Mutating a nanobody against a Deinococcus WYL domain-containing protein

A tyrosine near the target's N-terminus is the landmark of this site: it projects from a helix, and both the nanobody's framework and its CDR2 gather around it. The target is a WYL domain-containing protein from Deinococcus, possibly a single domain of it.

Target sequence: MSDAWYHLLRCVHYLGYHTADTMSYTFDRARLFTLVTSNEAEVREIEGLLKESGKPKARDAAIWVIEGRAEGNATVYRLREVFHPREVTLAQPEHTPGAKKKFVYSLDGKGAGKDLGESLVLNGRPWFKAFFEESGRFGFGLDHLRNPEVKEHFLELVRPFYQEST

Starting nanobody: QVQLVESGGGLVQAGGSLRLSCVVSGSTFNLYPMGWYRQAPGKQRELVAAILSSGSADYVDSVKGRFTISKDNAKKTVYLQMNSLKPEDTADYFCNLIDTSRNGRDVWGQGTQVTVSS

Predicted structure:
């Protein structure tokens, strides 16, 4: 397993949500490893982690990004990215072209992350319905990922993406 | 509170084998990845093997193919089977949760010393 895998295991884990309908997200590769949000508490916590970078016992943040996309009569939820925020700025209109909502903050990983593609569909997994309800049906833009069982499920899902090439 | 008791260390010749055990007490054993760490004199403690609650195991390159991490959920015990031991494996060995909260990261057992003689 790569050094990036062991780094991920030791991060503070966060959960970010996008809807494809409100966030023209699926297609701008220059927007990979970014998240816009108005949730100040988690943004301030992440800023605190960034300020401690390079010090003893410093910890990094990891944001798991879920995308919701309407497909027929249902929303399909995918685990699309995990990234490490490197910069917090004020959100700008070009960050969310066509979005129906205004956001306050932009979190940018500056390329630090994994693109998981479209293969990790969450619907139908035995644990997903309980997680979805526990997370307030993804009514947040950014939240702390507190449930350790869900963290383990996400780690199992992403593990193949952190294997070193032979 | 989490308590961790490592055992099974000792003196062994290069090329030999040891099996370390770690008994974990507390209600959180099955909720976090578990890891084996080692610390040589004057060095920082480093993670060398990890196991997820599913049983999926991962290793750093320096021990891959030689060490095997496993767990027994009923006994709340994590094992490290160490084969083909080298002098550079000499260290104090510790187990712990791989816990991203601050509450669990600073609790360590006494460790178990492994000494590999040439």
């Amino acid at each position: 397993m790569s050094d990036a895998w062991y780094h991920l295991l030791r991060c503070v884990h966060y959960l970010g949500y996008h809807t494809a309908d409100t966030m023209s997200y699926t297609f701008d590769r220059a927007r990979l490893f970014t998240l816009v949000t108005s949730n100040e508490a988690e943004v301030r916590e992440i800023e605190g982690l960034l300020k401690e970078s390079g010090k003893p016992k410093a910890r990094d943040a990891a944001i798991w990004v879920i995308e919701g996309r309407a497909e027929g009569n249902a929303t399909v939820y995918r685990l699309r990215e995990v990234f490490h925020p490197r910069e917090v700025t004020l959100a700008q209109p070009e960050h969310t072209p066509g979005a129906k909502k205004k956001f306050v903050y932009s979190l940018d990983g500056k390329g630090a992350g994994k693109d998981l593609g479209e293969s990790l569909v969450l619907n139908g997994r035995p644990w997903f319905k309980a997680f979805f309800e526990e997370s307030g049906r993804f009514g947040f833009g950014l939240d702390h990922l507190r449930n350790p069982e869900v963290k383990e499920h996400f780690l199992e899902l992403v593990r193949p993406f952190y294997q070193e090439s032979t | 509170q989490v308590q961790l008791v490592e055992s099974g260390g000792g003196l062994v010749q290069a090329g030999g084998s040891l099996r370390l055990s770690c008994v974990v007490s507390g209600s959180t054993f099955n909720l976090y990845p578990m890891g084996w760490y080692r610390q040589a004199p004057g060095k920082q403690r480093e993670l060398v093997a990890a196991i997820l609650s599913s049983g999926s195991a991962d290793y750093v390159d320096s021990v891959k193919g030689r060490f095997t991490i496993s767990k027994d959920n009923a006994k709340k015990t994590v094992y490290l089977q160490m084969n083909s031991l080298k002098p550079e494996d000499t260290a104090d060995y510790f187990c712990n949760l791989i816990d991203t909260s601050r509450n669990g990261r600073d609790v360590w057992g006494q460790g178990t010393q492994v000494t590999v003689s040439s």

Numbering is sequential along each chain rather than by an antibody scheme. Nothing here has been assayed; the structures and all effects on binding are a model's predictions.

That tyrosine, Y6, meets binder L47 and residues 58 to 60. Binder residues 52 to 57 lie along a target helix bearing E152, L155, E156 and R159, while CDR1 rests on target P148. Each variant is made from, and compared with, the best design so far, called the parent.

The first variant combines L31H and D58T. Binder L31 touches target P148, while binder D58 nestles against target M1, W5 and Y6, hydrogen-bonds to W5 and forms a salt bridge with R159. The pair is predicted to diminish binding greatly and is dropped. No reliable pose emerges, but losing the salt bridge is a plausible cost.

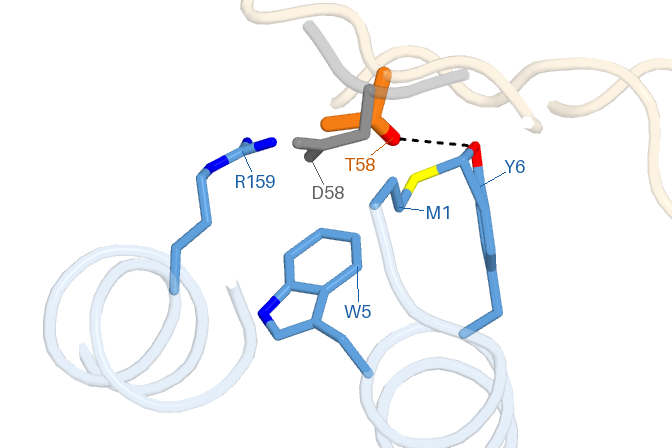
D58T beside target M1, W5, Y6 and R159, with the old side chain gray, the new one orange and target residues blue. Only one of the repeated predictions is pictured each time, with dashes for its possible hydrogen bonds; the text counts only contacts that most of the models share.

D58M replaces the same aspartate, alongside S101E at a serine that grazes target R59. This is a far poorer predicted binder, with no settled placement. Methionine keeps some bulk but cannot pair with target R159, which may matter.

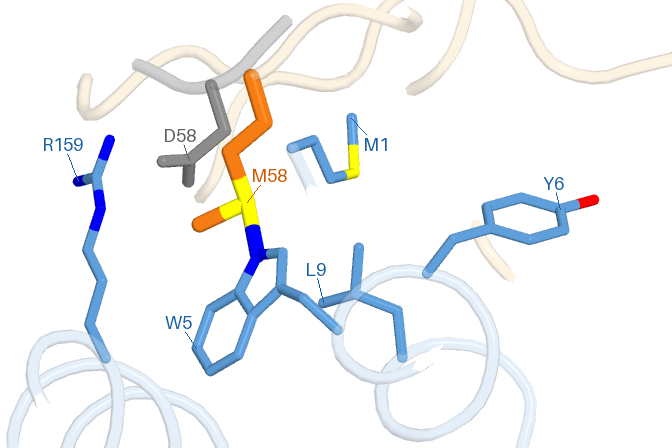
D58M among target M1, W5, Y6, L9 and R159.

S101Y revisits that serine, together with Y59S, where the binder's backbone hydrogen-bonds to target Y6. Predicted binding diminishes. The pose is uncertain, and since a backbone bond need not depend on its side chain, the contacts offer no clear explanation.

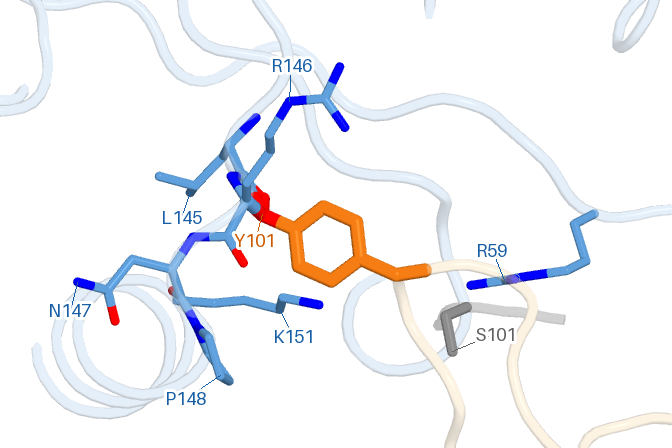
S101Y near target R59, R146, P148 and K151.

D58E lengthens the acid facing target R159, and I98L reshapes the side chain resting on target L9. Together they make a much poorer predicted binder that cannot be placed confidently. Both mutations preserve chemistry, so geometry probably matters at one position or both.

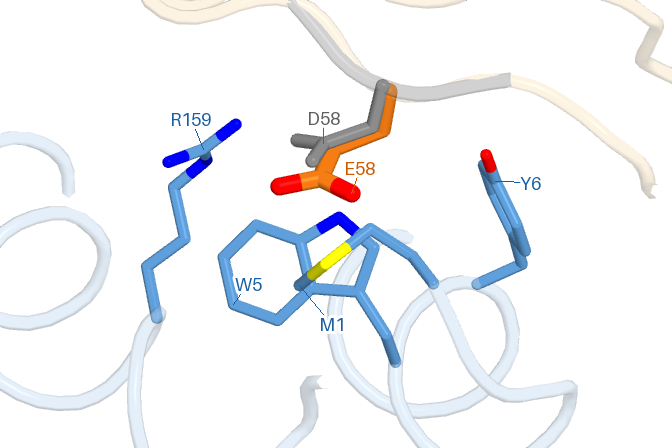
D58E laid onto the parent's pose, with target M1, W5, Y6 and R159.

In CDR2, A50V enlarges a residue that brushes target Y6 and L9, and L52P replaces the leucine lying across target E152, L155 and E156. Binding is predicted to diminish sharply. The pose is unresolved, though proline could distort the backbone and valine could crowd its neighbours.

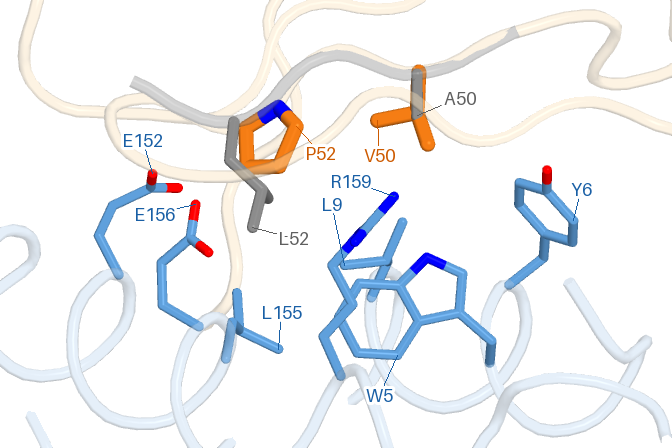
L52P and A50V laid onto the parent's pose, near target Y6, L9, E152, L155 and E156.

L52I swaps that leucine for its isomer, while Y32E removes a ring that sits on target P148. The result is a far poorer predicted binder with no dependable pose. Lost ring packing or isoleucine's different branching could each be responsible.

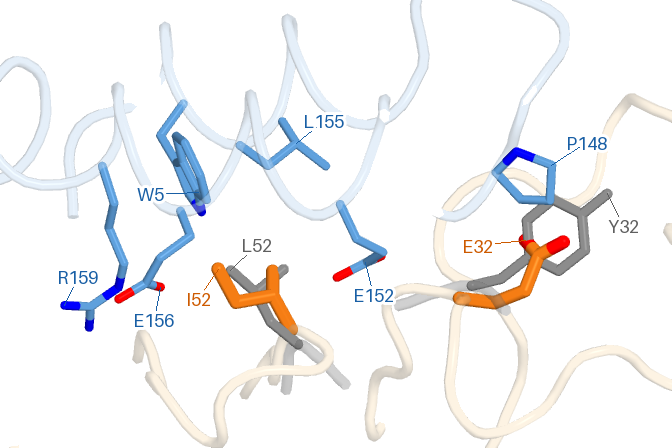
L52I and Y32E with target P148, E152, L155 and E156.

The next variant carries S54T and T100I. Binder S54 hydrogen-bonds to target E156; binder T100 hydrogen-bonds to target K151 and touches R10 and C11. The mutations greatly diminish predicted binding. New contacts are unclear, but isoleucine has no hydroxyl to offer K151, a possible cause.

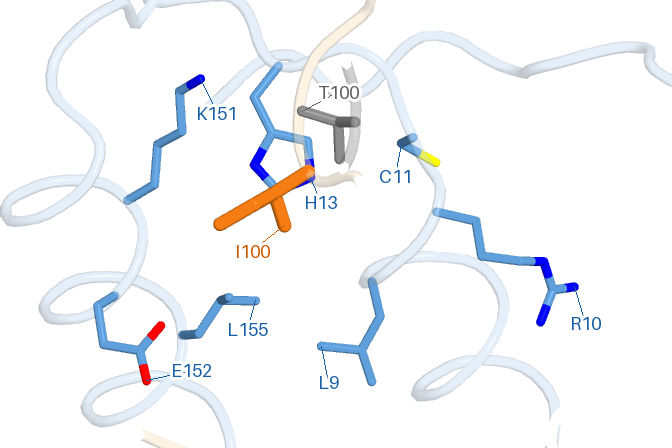
T100I near target L9, R10, C11 and K151.

L52R and I98D put charges at the leucine beside target L155 and the isoleucine on target L9. Modelled binding diminishes steeply, and the nanobody finds no convincing seat. Despite the nearby target acids E152 and E156, giving up nonpolar packing probably costs more than arginine can recover.

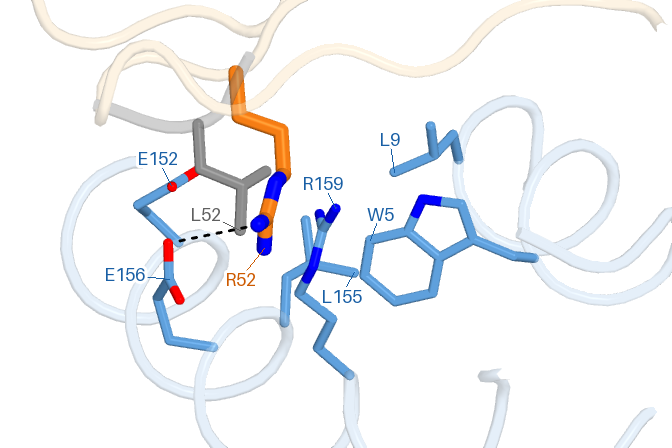
L52R among target W5, L9, E152, L155, E156 and R159.

D58F makes the partner of target R159 aromatic, and T100S trims a methyl from the partner of target K151. This variant is a much poorer predicted binder. Its arrangement is uncertain, but phenylalanine can make none of the aspartate's side-chain hydrogen bonds, which likely contributes.

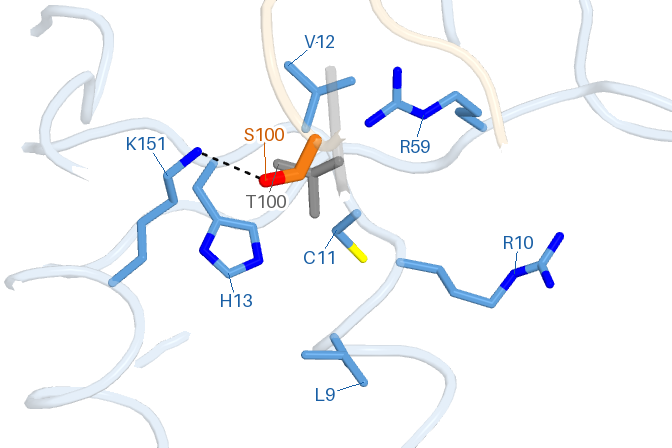
T100S beside target R10, C11, H13 and K151.

Y32M replaces the ring on target P148, and S54D the hydroxyl bonded to target E156. Predicted binding is greatly diminished, leaving no trustworthy pose. Repulsion between the new aspartate and E156 is a reasonable suspect, as is the missing ring.

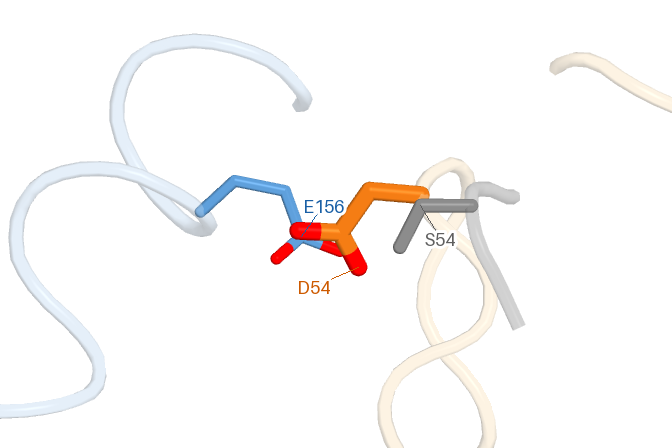
S54D laid onto the parent's pose, next to target E156.

D58F returns at the aspartate beside target W5 and R159, now with R102T at a residue lacking any steady target contact. The combination is predicted to diminish binding severely. There is no firm pose, but suspicion falls on the phenylalanine shared with the earlier variant.

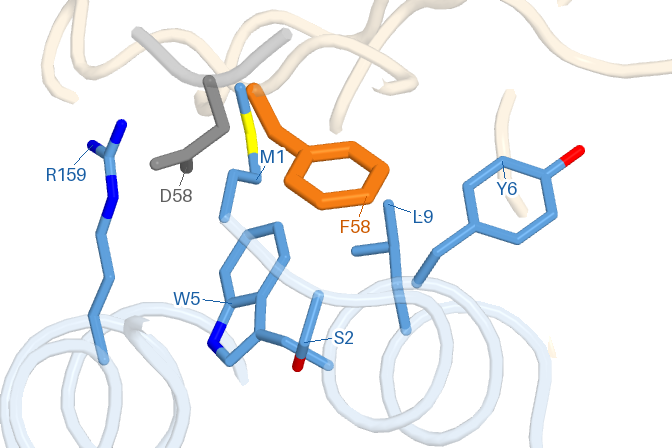
D58F among target M1, W5, Y6, L9 and R159.

S53K changes a serine that bonds to target E152 through both backbone and side chain, and D106E extends an acid that skims target K57. They yield a far poorer predicted binder whose position is ill defined. Lysine's charge suits E152, but its length may not suit so close a contact.

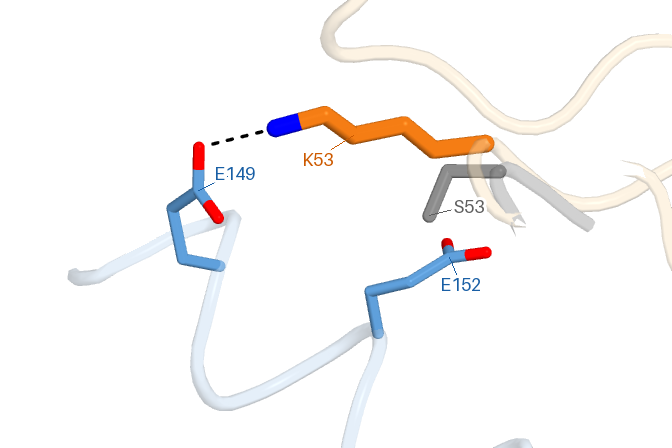
S53K near target E149 and E152.

D58N neutralizes the aspartate paired with target R159, and Y59G strips the side chain from a residue whose backbone holds target Y6. This is a poorer predicted binder, so the starting design remains the parent. The pose is again doubtful. The loss is milder than in the other D58 variants, perhaps because asparagine keeps aspartate's shape and polarity.

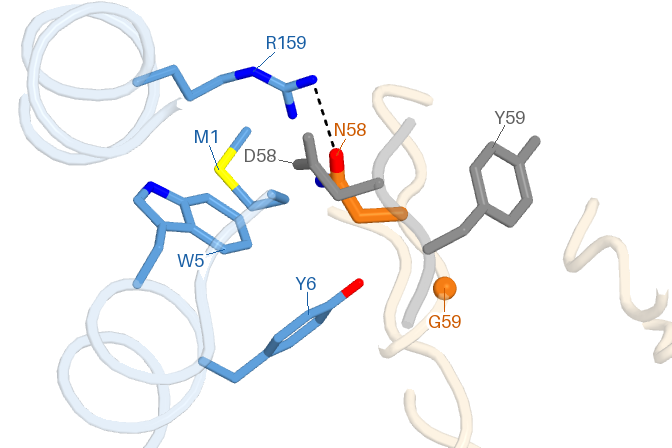
D58N and Y59G with target M1, W5, Y6 and R159.

Y59Q alters that same backbone partner of target Y6, and R105E reverses a positive charge lying close to target R59. The pair is predicted to boost binding greatly, and this variant becomes the parent. Binder Q59 keeps the backbone bond, binder E105 forms a salt bridge with target R10, and binder D58 gains a hydrogen bond to target Y6. Relief of charge repulsion is a likely contributor, although neither mutation is tested alone.

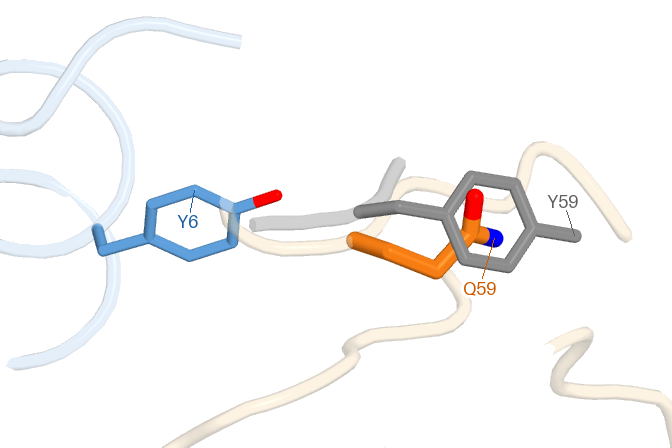
Y59Q beside target Y6.

On this parent, S53A removes the hydroxyl bonded to target E152, and E105Q neutralizes the acid paired with target R10. The variant is a better predicted binder and is carried forward. Binder A53 retains the backbone bond and packing with E152, while binder Q105 has no persistent target contact. These losses do not explain the gain, but they suggest that the hydroxyl and salt bridge are dispensable, and that removing the arginine is what matters at position 105.

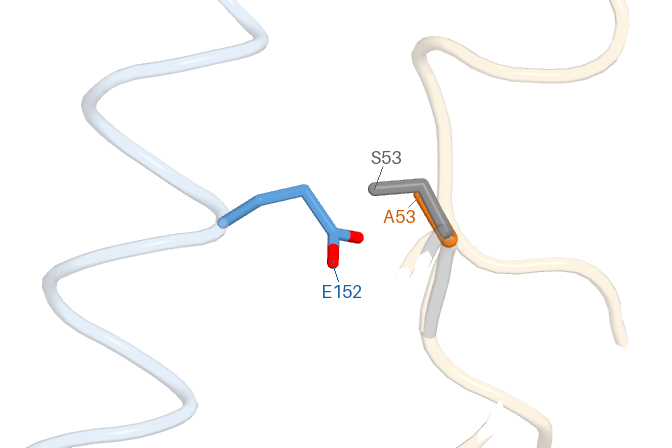
S53A beside target E152.

The best design overall therefore carries S53A, Y59Q and R105Q, and is a far better predicted binder than the start. Its interface is modelled with moderate confidence. Two unmutated CDR3 residues also engage the target: S101 hydrogen-bonds through its backbone to target R59, and R102 forms a salt bridge with target E45.

Final nanobody: QVQLVESGGGLVQAGGSLRLSCVVSGSTFNLYPMGWYRQAPGKQRELVAAILASGSADQVDSVKGRFTISKDNAKKTVYLQMNSLKPEDTADYFCNLIDTSRNGQDVWGQGTQVTVSS

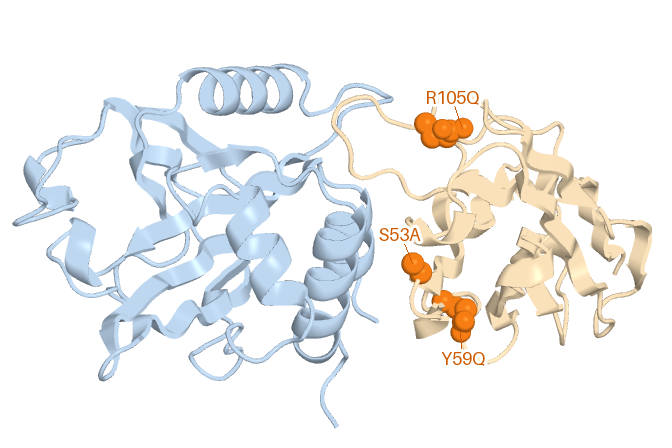
The final complex, with the target pale blue, the binder pale orange and side chains differing from the start as orange spheres.

The predictions favor a binder anchored by aspartate at 58, whose short acidic side chain links target W5, Y6 and R159. Along the target's E152 to R159 stretch they favor leucine at binder position 52, a small residue at 53 and serine at 54. They also favor keeping binder Y32 on target P148, I98 on target L9 and T100 by target K151, with glutamine at binder positions 59 and 105. Because every mutation comes paired, these preferences are inferences. The things to avoid appear to be replacing D58, charging or reshaping the nonpolar contacts at 52 and 98, putting bulk or charge at 53 and 54, and leaving a positive residue at 105 near the target's arginines.